# Swapping side chains on a minibinder for a Chryseobacterium protein

The target is the HTH araC/xylS-type domain-containing protein from Chryseobacterium pennae, possibly a single domain of it.

Target sequence: MSFVYCIRSLIYYILQKLNMEYAEINHLGLEKTDTKIAFQFKKLVEVHMNKKQRVSEYADMLNISRISLNEAVKKQFNITAVHLLKQRLLSEIKDYLIYSNLTIAEIAYKLNFSDPSHLMRFFKAATGQTAGNFRSQYI

Starting binder: SKKSKERKKKILRAELAELKELREEVSDIFKNMIKDAKKAGKDVSLVEKVFGEIFKFLDNLMKAIRKMLN

Folding the sequences together gives this model.
Amino acid sequence: MSFVYCIRSLIYYILQKLNMEYAEINHLGLEKTDTKIAFQFKKLVEVHMNKKQRVSEYADMLNISRISLNEAVKKQFNITAVHLLKQRLLSEIKDYLIYSNLTIAEIAYKLNFSDPSHLMRFFKAATGQTAGNFRSQYI
Amino acid sequence: SKKSKERKKKILRAELAELKELREEVSDIFKNMIKDAKKAGKDVSLVEKVFGEIFKFLDNLMKAIRKMLN
């Protein structure tokens, strides 16, 4: 796990605690609920992103609609749940490319992409370059 | 070696870019929490203090990385 990713995780944990403490002190049940959902989504992504690639799967785990999940996440983090999940997947792919010798096929299977071509299209769409080219910058 | 030093610098540049993105994400979260707190008529001083320390930490870290690239 990269250095910056660890810092990001710690900061988000602090922000979750701050937001919950703040809502609790001020008795904001409705806003506390939406905030709780958004931070729970971030937490679930960290635990399950190597198995669950679709926002609908996380909505199911939280027992809410996909629309409600996107609304809560967008309200809290100013990006959609889909975008947040994609950013996290991209970060994990980059970590494998930089710090491991896994092939593109092996990375795709570790992160539960349907096939290596799916990962390659995802990476190119997200970064503008191939996964192989990205990796070559760090060998 | 020269190749190892250049690889380290490339990684540092990538980490700096990621920290800049994180800084913007935190700023957006801050703005939303302030907006929500003001809409509800709540005191924002704790939120401002905590985010102020987070921004200071991130800015100092980015500054340190820039020095290492120089």

Every structure here is computed, and every verdict on binding comes from assessing those models, with nothing measured.

## Step 1: Leu22 to Ala

Leu22 sits in the binder's first helix. The starting design, our reference, has no reliable docked position, so its contacts are unknown.

Trimming it to Ala is predicted to be damaging. The variant also fails to settle on the target, leaving no contacts to explain why.

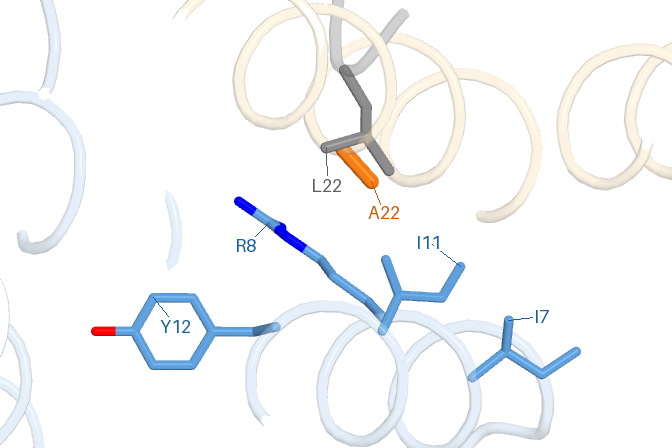
Leu22 to Ala near target Ile7, Arg8, Ile11 and Tyr12, with the old side chain gray, the new one orange and target residues blue. The close-ups each come from a single predicted structure, whose polar contacts are dashed; some don't hold up in repeat predictions, and the text doesn't count them.

## Step 2: Leu19 to Val, Leu61 to Gln

These binder leucines lie in the first and second helices, respectively, with no dependable contacts to report.

The pair is predicted to be damaging. Placement remains uncertain, so the cause is unclear and the reference stays.

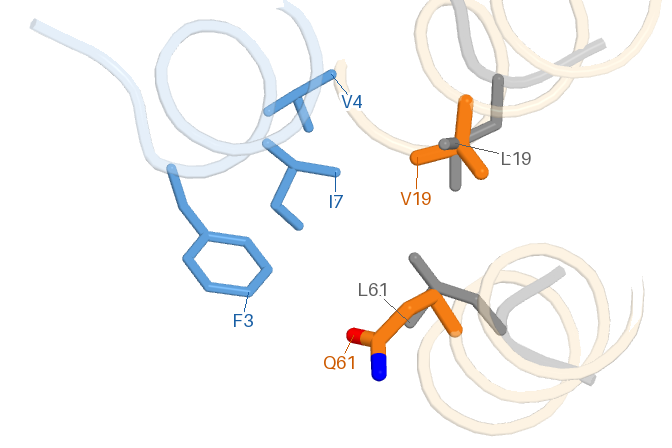
Leu19 to Val and Leu61 to Gln, with target Phe3, Val4 and Ile7.

## Step 3: Ala14 to Tyr

Binder Ala14, in the first helix, likewise has no known partner.

This swap is predicted to be strongly advantageous and becomes the reference. The binder now docks convincingly, with Tyr14 against target Lys94, Ile98, Phe134 and Tyr138. The broad ring probably anchors it by covering a largely hydrophobic patch that a methyl group cannot fill.

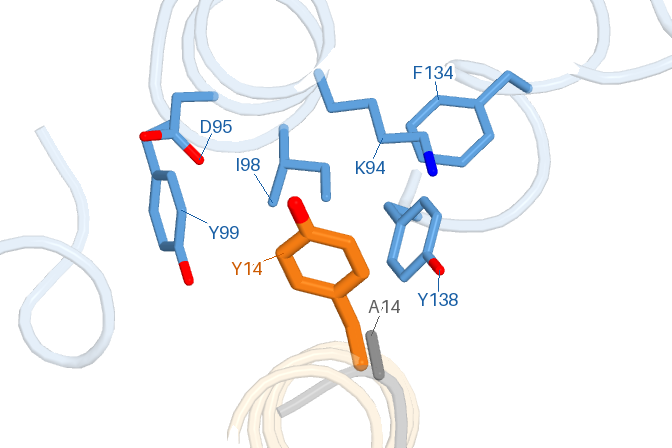
Ala14 to Tyr among target Lys94, Ile98, Phe134 and Tyr138.

## Step 4: Glu15 to Tyr, Leu19 to Met

Just along the helix, binder Glu15 touches target Phe3 and Val4 and hydrogen-bonds to Tyr99. Binder Leu19 also meets target Val4.

Together the swaps are predicted to be severely damaging. Both new residues keep those contacts, so the loss is hard to explain locally. Elsewhere, binder Ile11 leaves target Tyr99 and binder Phe57 leaves target Ile7, hinting that the helices sit differently.

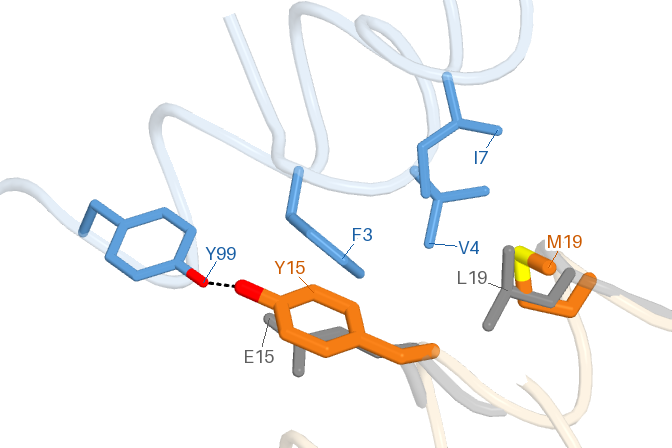
Glu15 to Tyr and Leu19 to Met, with target Phe3, Val4 and Tyr99.

## Step 5: Ile29 to Thr, Ala37 to Asp

Farther down the first helix, binder Ile29 rests on target Tyr12, Leu15 and Phe77, and binder Ala37 on target Tyr22.

The combination is predicted to be damaging. Asp37 gains a hydrogen bond to target Tyr22 and a salt bridge with Lys32, while Thr29 trades target Tyr12 and Phe77 for Phe39. The new polar links may not repay the lost hydrophobic packing.

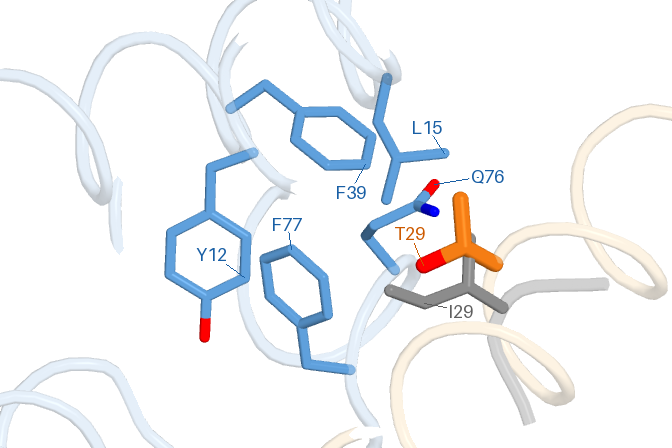
Ile29 to Thr beside target Tyr12, Leu15, Phe39 and Phe77.

## Step 6: Met33 to Lys, Lys42 to Ile

Binder Met33 lies against target Leu18 and Asn19. Lys42, in the loop between the binder's helices, touches target Asn26.

This pair is predicted to be advantageous and is carried forward. Lys33 hydrogen-bonds to target Asn19, while Ile42 adds target Tyr22 and Leu28 to its contacts. Each plausibly suits its neighbors, an amine beside an amide and a hydrocarbon beside nonpolar groups, but their contributions cannot be separated.

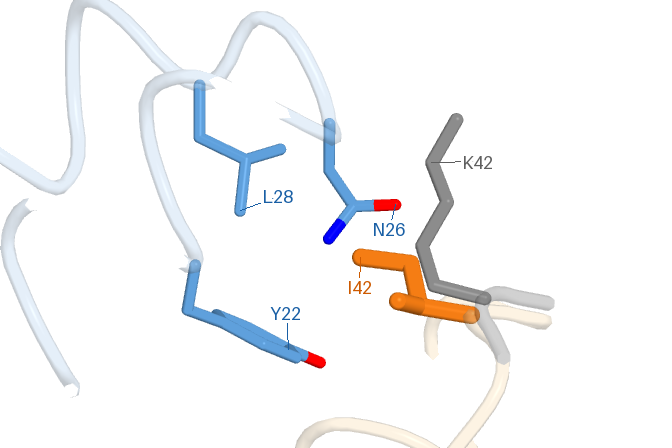
Lys42 to Ile with target Tyr22, Asn26 and Leu28.

## Step 7: Asn32 to His, Ile54 to His

Binder Asn32 hydrogen-bonds to target Asn78, and Ile54, on the binder's second helix, contacts target Ile11.

The double swap is predicted to be highly damaging. His32 preserves the hydrogen bond, and His54 reaches target Ile11 and Ile14. A polar ring may fit poorly between those isoleucines, and binder Lys33 also loses its bond to target Asn19. The reference is unchanged.

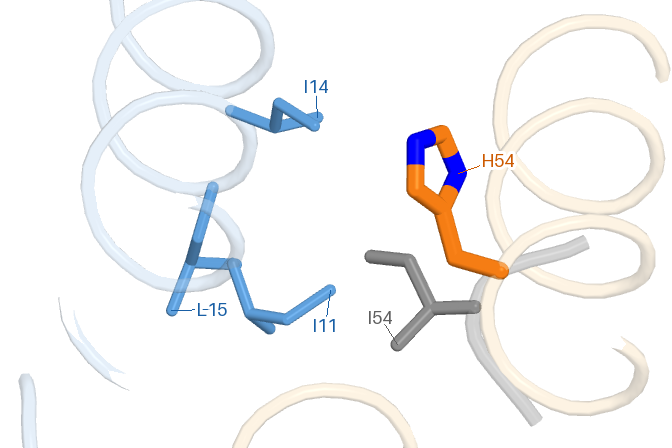
Ile54 to His against target Ile11, Ile14 and Leu15.

## Step 8: Asp28 to Gln

Asp28, in the binder's first helix, only grazes target Asn78.

The swap is predicted to be tolerated, with essentially no change, and is not kept. Gln28 is just as peripheral, which probably explains why dropping the charge matters so little.

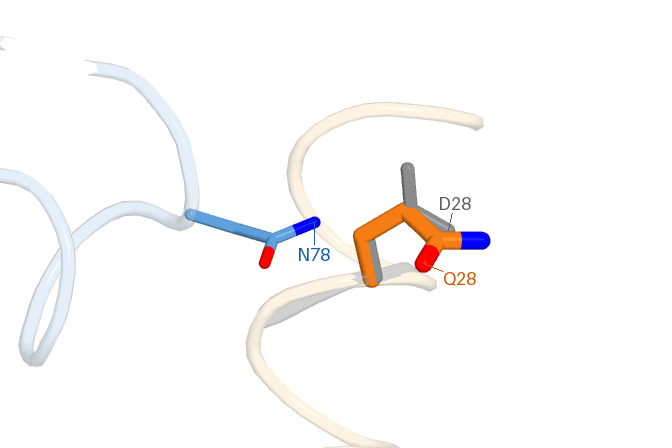
Asp28 to Gln near target Asn78.

## Step 9: Arg7 to Ile, Ile11 to Glu

Early in the first helix, binder Arg7 hydrogen-bonds to the backbone of target Ile98 and Tyr138. Binder Ile11 leans on target Ile98 and Tyr99.

Changing both is predicted to be damaging. Binder Ile7 finds no lasting partner, and Glu11 retains only target Tyr99. Isoleucine's side chain cannot donate hydrogen bonds, and glutamate brings charge to a nonpolar spot, so either could be responsible.

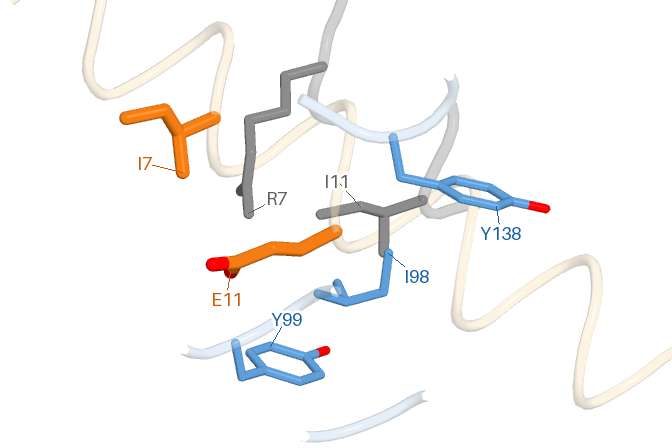
Arg7 to Ile and Ile11 to Glu, with target Ile98, Tyr99 and Tyr138.

## Step 10: Ala40 to Arg

Ala40, at the end of the binder's first helix, makes no consistent contact with the target.

Arg here is predicted to be advantageous, giving a new reference. It lies along target Leu28 and forms a salt bridge with Glu31. Length and charge probably both help, and the positive tip may offset binder Asp36, which now sits near that same glutamate.

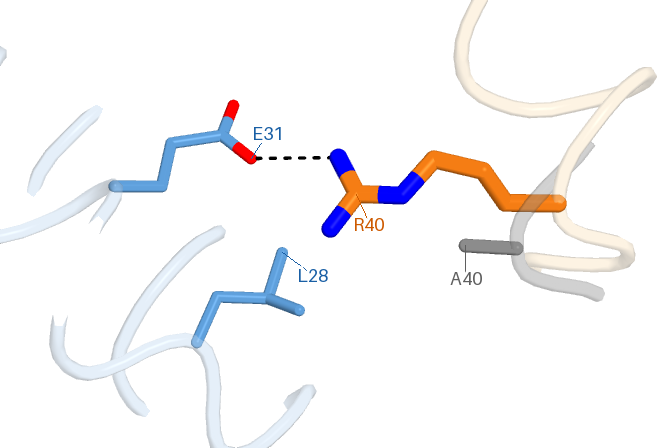
Ala40 to Arg beside target Leu28 and Glu31.

## Step 11: Tyr14 to Val

In the reference, binder Tyr14 covers target Ile98, Phe134 and Tyr138.

Shrinking it is predicted to be severely damaging. Val14 reaches only target Tyr138, and binder Glu15 loses its hydrogen bond to target Tyr99. With Ala and Val both faring much worse than Tyr, this site appears to need more than a small hydrophobic group.

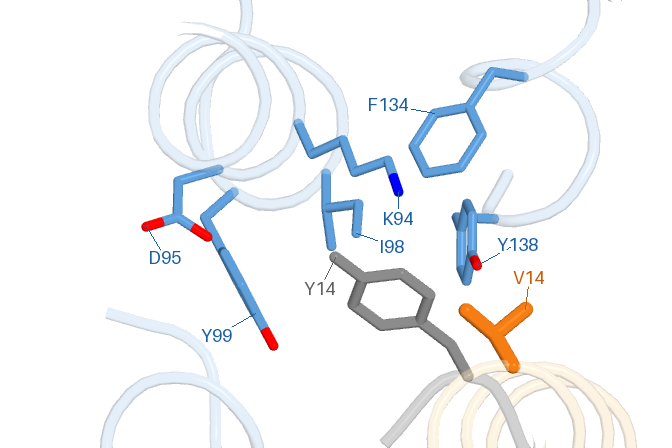
Tyr14 to Val among target Ile98, Tyr99, Phe134 and Tyr138.

## Step 12: Glu25 to Trp, Ile29 to Ser

Binder Glu25 forms a salt bridge with target Arg8 and a hydrogen bond with Tyr12. One turn along, binder Ile29 touches target Tyr12 and Phe77.

These swaps are predicted to be very damaging. Trp25 spreads over target Tyr12, Leu15 and Phe77, while Ser29 loses its hold. Tryptophan may be a poor substitute for isoleucine's packing. As in step 5, a smaller polar residue at 29 accompanies a loss, though neither step isolates it.

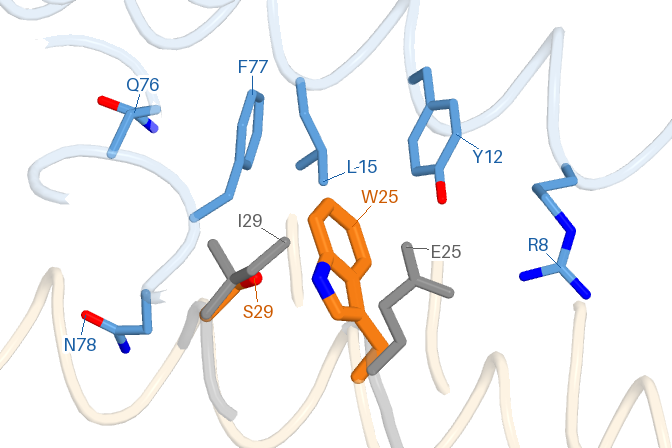
Glu25 to Trp and Ile29 to Ser, with target Arg8, Tyr12, Leu15 and Phe77.

## Step 13: Ala37 to Leu

Binder Ala37 now makes only glancing contact with target Tyr22.

Leu is predicted to be tolerated, leaving the reference in place. It sits against the ring, but binder Lys33 loses its own contact there, so gain and loss may cancel.

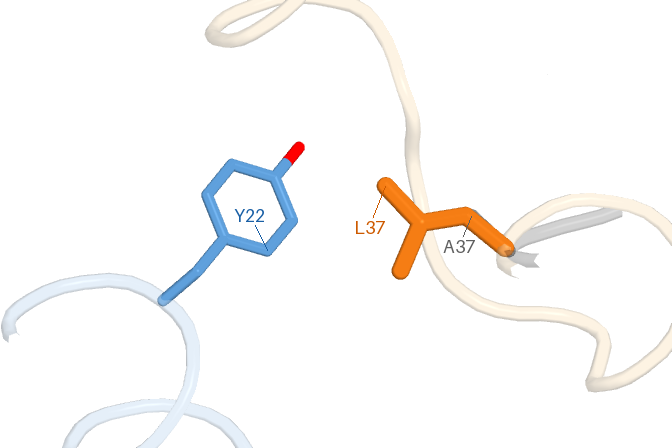
Ala37 to Leu next to target Tyr22.

## Step 14: Val26 to Ile, Lys33 to Ile

Binder Val26 brushes target Ile11. Binder Lys33 hydrogen-bonds to target Asn19, touches Tyr22 and pairs with Glu31.

The result is predicted to be damaging. Ile26 gains packing on target Ile11 and Tyr12, but Ile33 merely skims target Gln76, and binder Arg40 loses its salt bridge. The lost polar network probably outweighs the added packing.

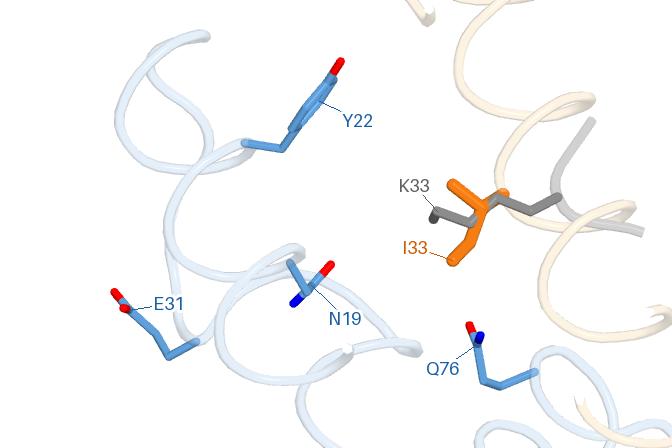
Lys33 to Ile with target Asn19, Tyr22, Glu31 and Gln76.

## Step 15: Glu15 to Ile, Leu22 to Gln

Binder Glu15 meets target Val4 and hydrogen-bonds to Tyr99, while binder Leu22 lies along target Arg8.

This pairing is predicted to be strongly damaging. Ile15 touches target Phe3 and Val4 without the hydrogen bond, and Gln22 puts an amide against target Arg8 and Ile11. Either may hurt, but the missing bond cannot be the whole story at 15, since the step 4 variant keeps it and still fares badly.

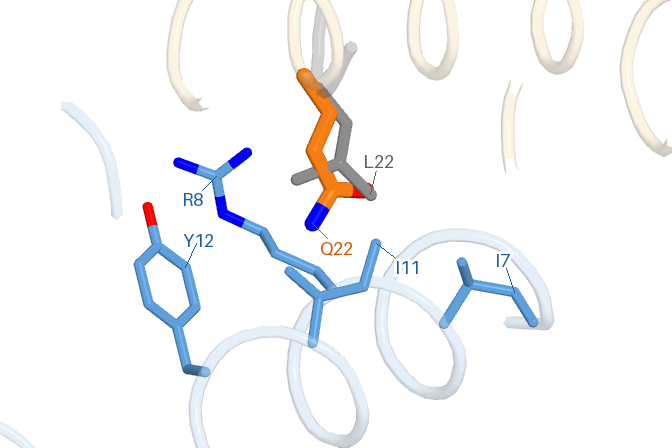
Leu22 to Gln among target Ile7, Arg8, Ile11 and Tyr12.

## Step 16: Glu25 to Ala, Phe51 to Lys

Binder Glu25 engages target Arg8 and Tyr12. Phe51, in the binder's second helix, rests on target Leu15 and Leu18.

The pair is predicted to be advantageous and becomes the reference. That is surprising, because Ala25 hardly touches the target and Lys51 has no stable contact. However, binder Glu18 takes over the salt bridge to target Arg8, and binder Leu19 meets target Ile7. The helices may seat better, though neither swap can be credited alone.

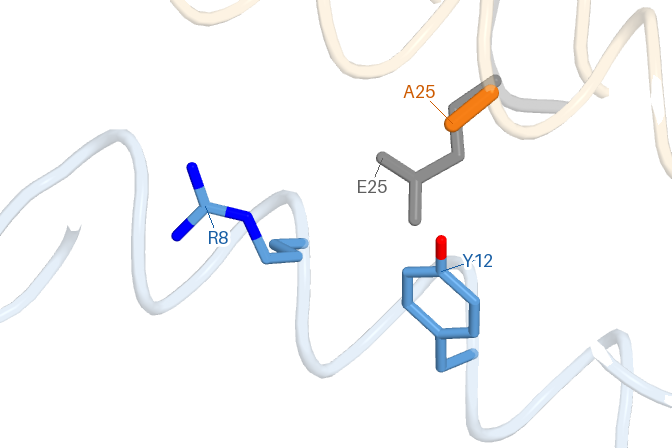
Glu25 to Ala near target Arg8 and Tyr12.

## Step 17: Val26 to Ala, Leu46 to Asn

Binder Val26 lightly touches target Ile11, and Leu46, early in the binder's second helix, contacts target Leu18.

Making both swaps is predicted to be severely damaging. Ala26 loses contact and Asn46 scarcely reaches target Leu18. Binder Tyr14 also loses a hydrogen bond to target Asp95 and its contact with Tyr99, suggesting that thinner hydrophobic packing unsettles even distant parts of the interface.

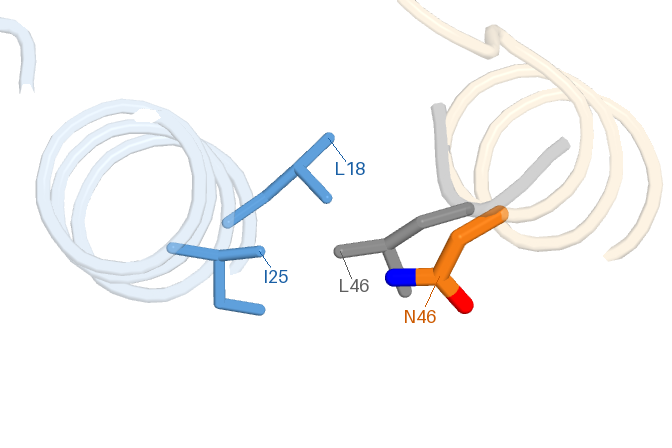
Leu46 to Asn with target Leu18 and Ile25.

## The final design

The best design comes from step 16 and carries Ala14 to Tyr, Glu25 to Ala, Met33 to Lys, Ala40 to Arg, Lys42 to Ile and Phe51 to Lys. It is predicted to bind far better than the start, with a confidently modelled interface.

Final binder: SKKSKERKKKILRYELAELKELREAVSDIFKNKIKDAKKRGIDVSLVEKVKGEIFKFLDNLMKAIRKMLN

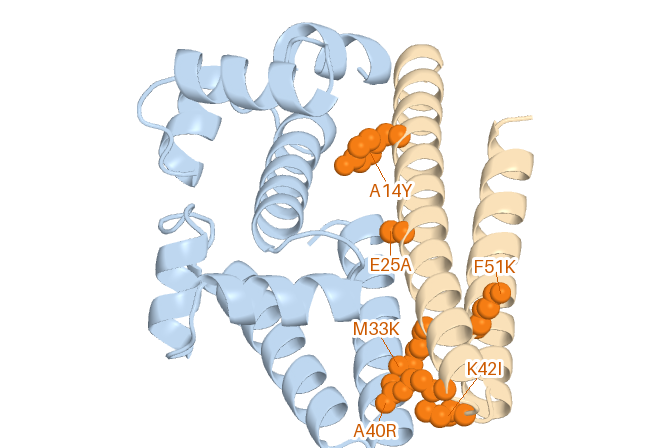
The final complex, with the target pale blue, the binder pale orange and side chains that differ from the start as orange spheres.

## What this target wants

Above all, the predictions favor a large aromatic residue at binder position 14, where Tyr covers target Lys94, Ile98, Tyr99, Phe134 and Tyr138 and hydrogen-bonds to Asp95. Arg at binder position 40, reaching target Leu28 and Glu31, is the other gain isolated by a single swap.

The remaining preferences rest on paired swaps and modelled contacts. Hydrophobic binder residues at 19, 22, 30, 46, 54, 57 and 61 line the target's stretch from Phe3 to Leu18, while binder Ile29 meets target Phe77 and binder Ile42 meets target Tyr22 and Leu28. Among polar contacts, the models favor binder Arg7 for the backbone of target Ile98, binder Glu15 for target Tyr99, binder Glu18 for target Arg8 and Lys94, and binder Lys33 for target Asn19.

They argue against small side chains at binder position 14 and, more tentatively, against polar ones at 11, 22, 29, 46 and 54 or Trp at 25. Extra contacts alone are no guarantee of a better predicted binder.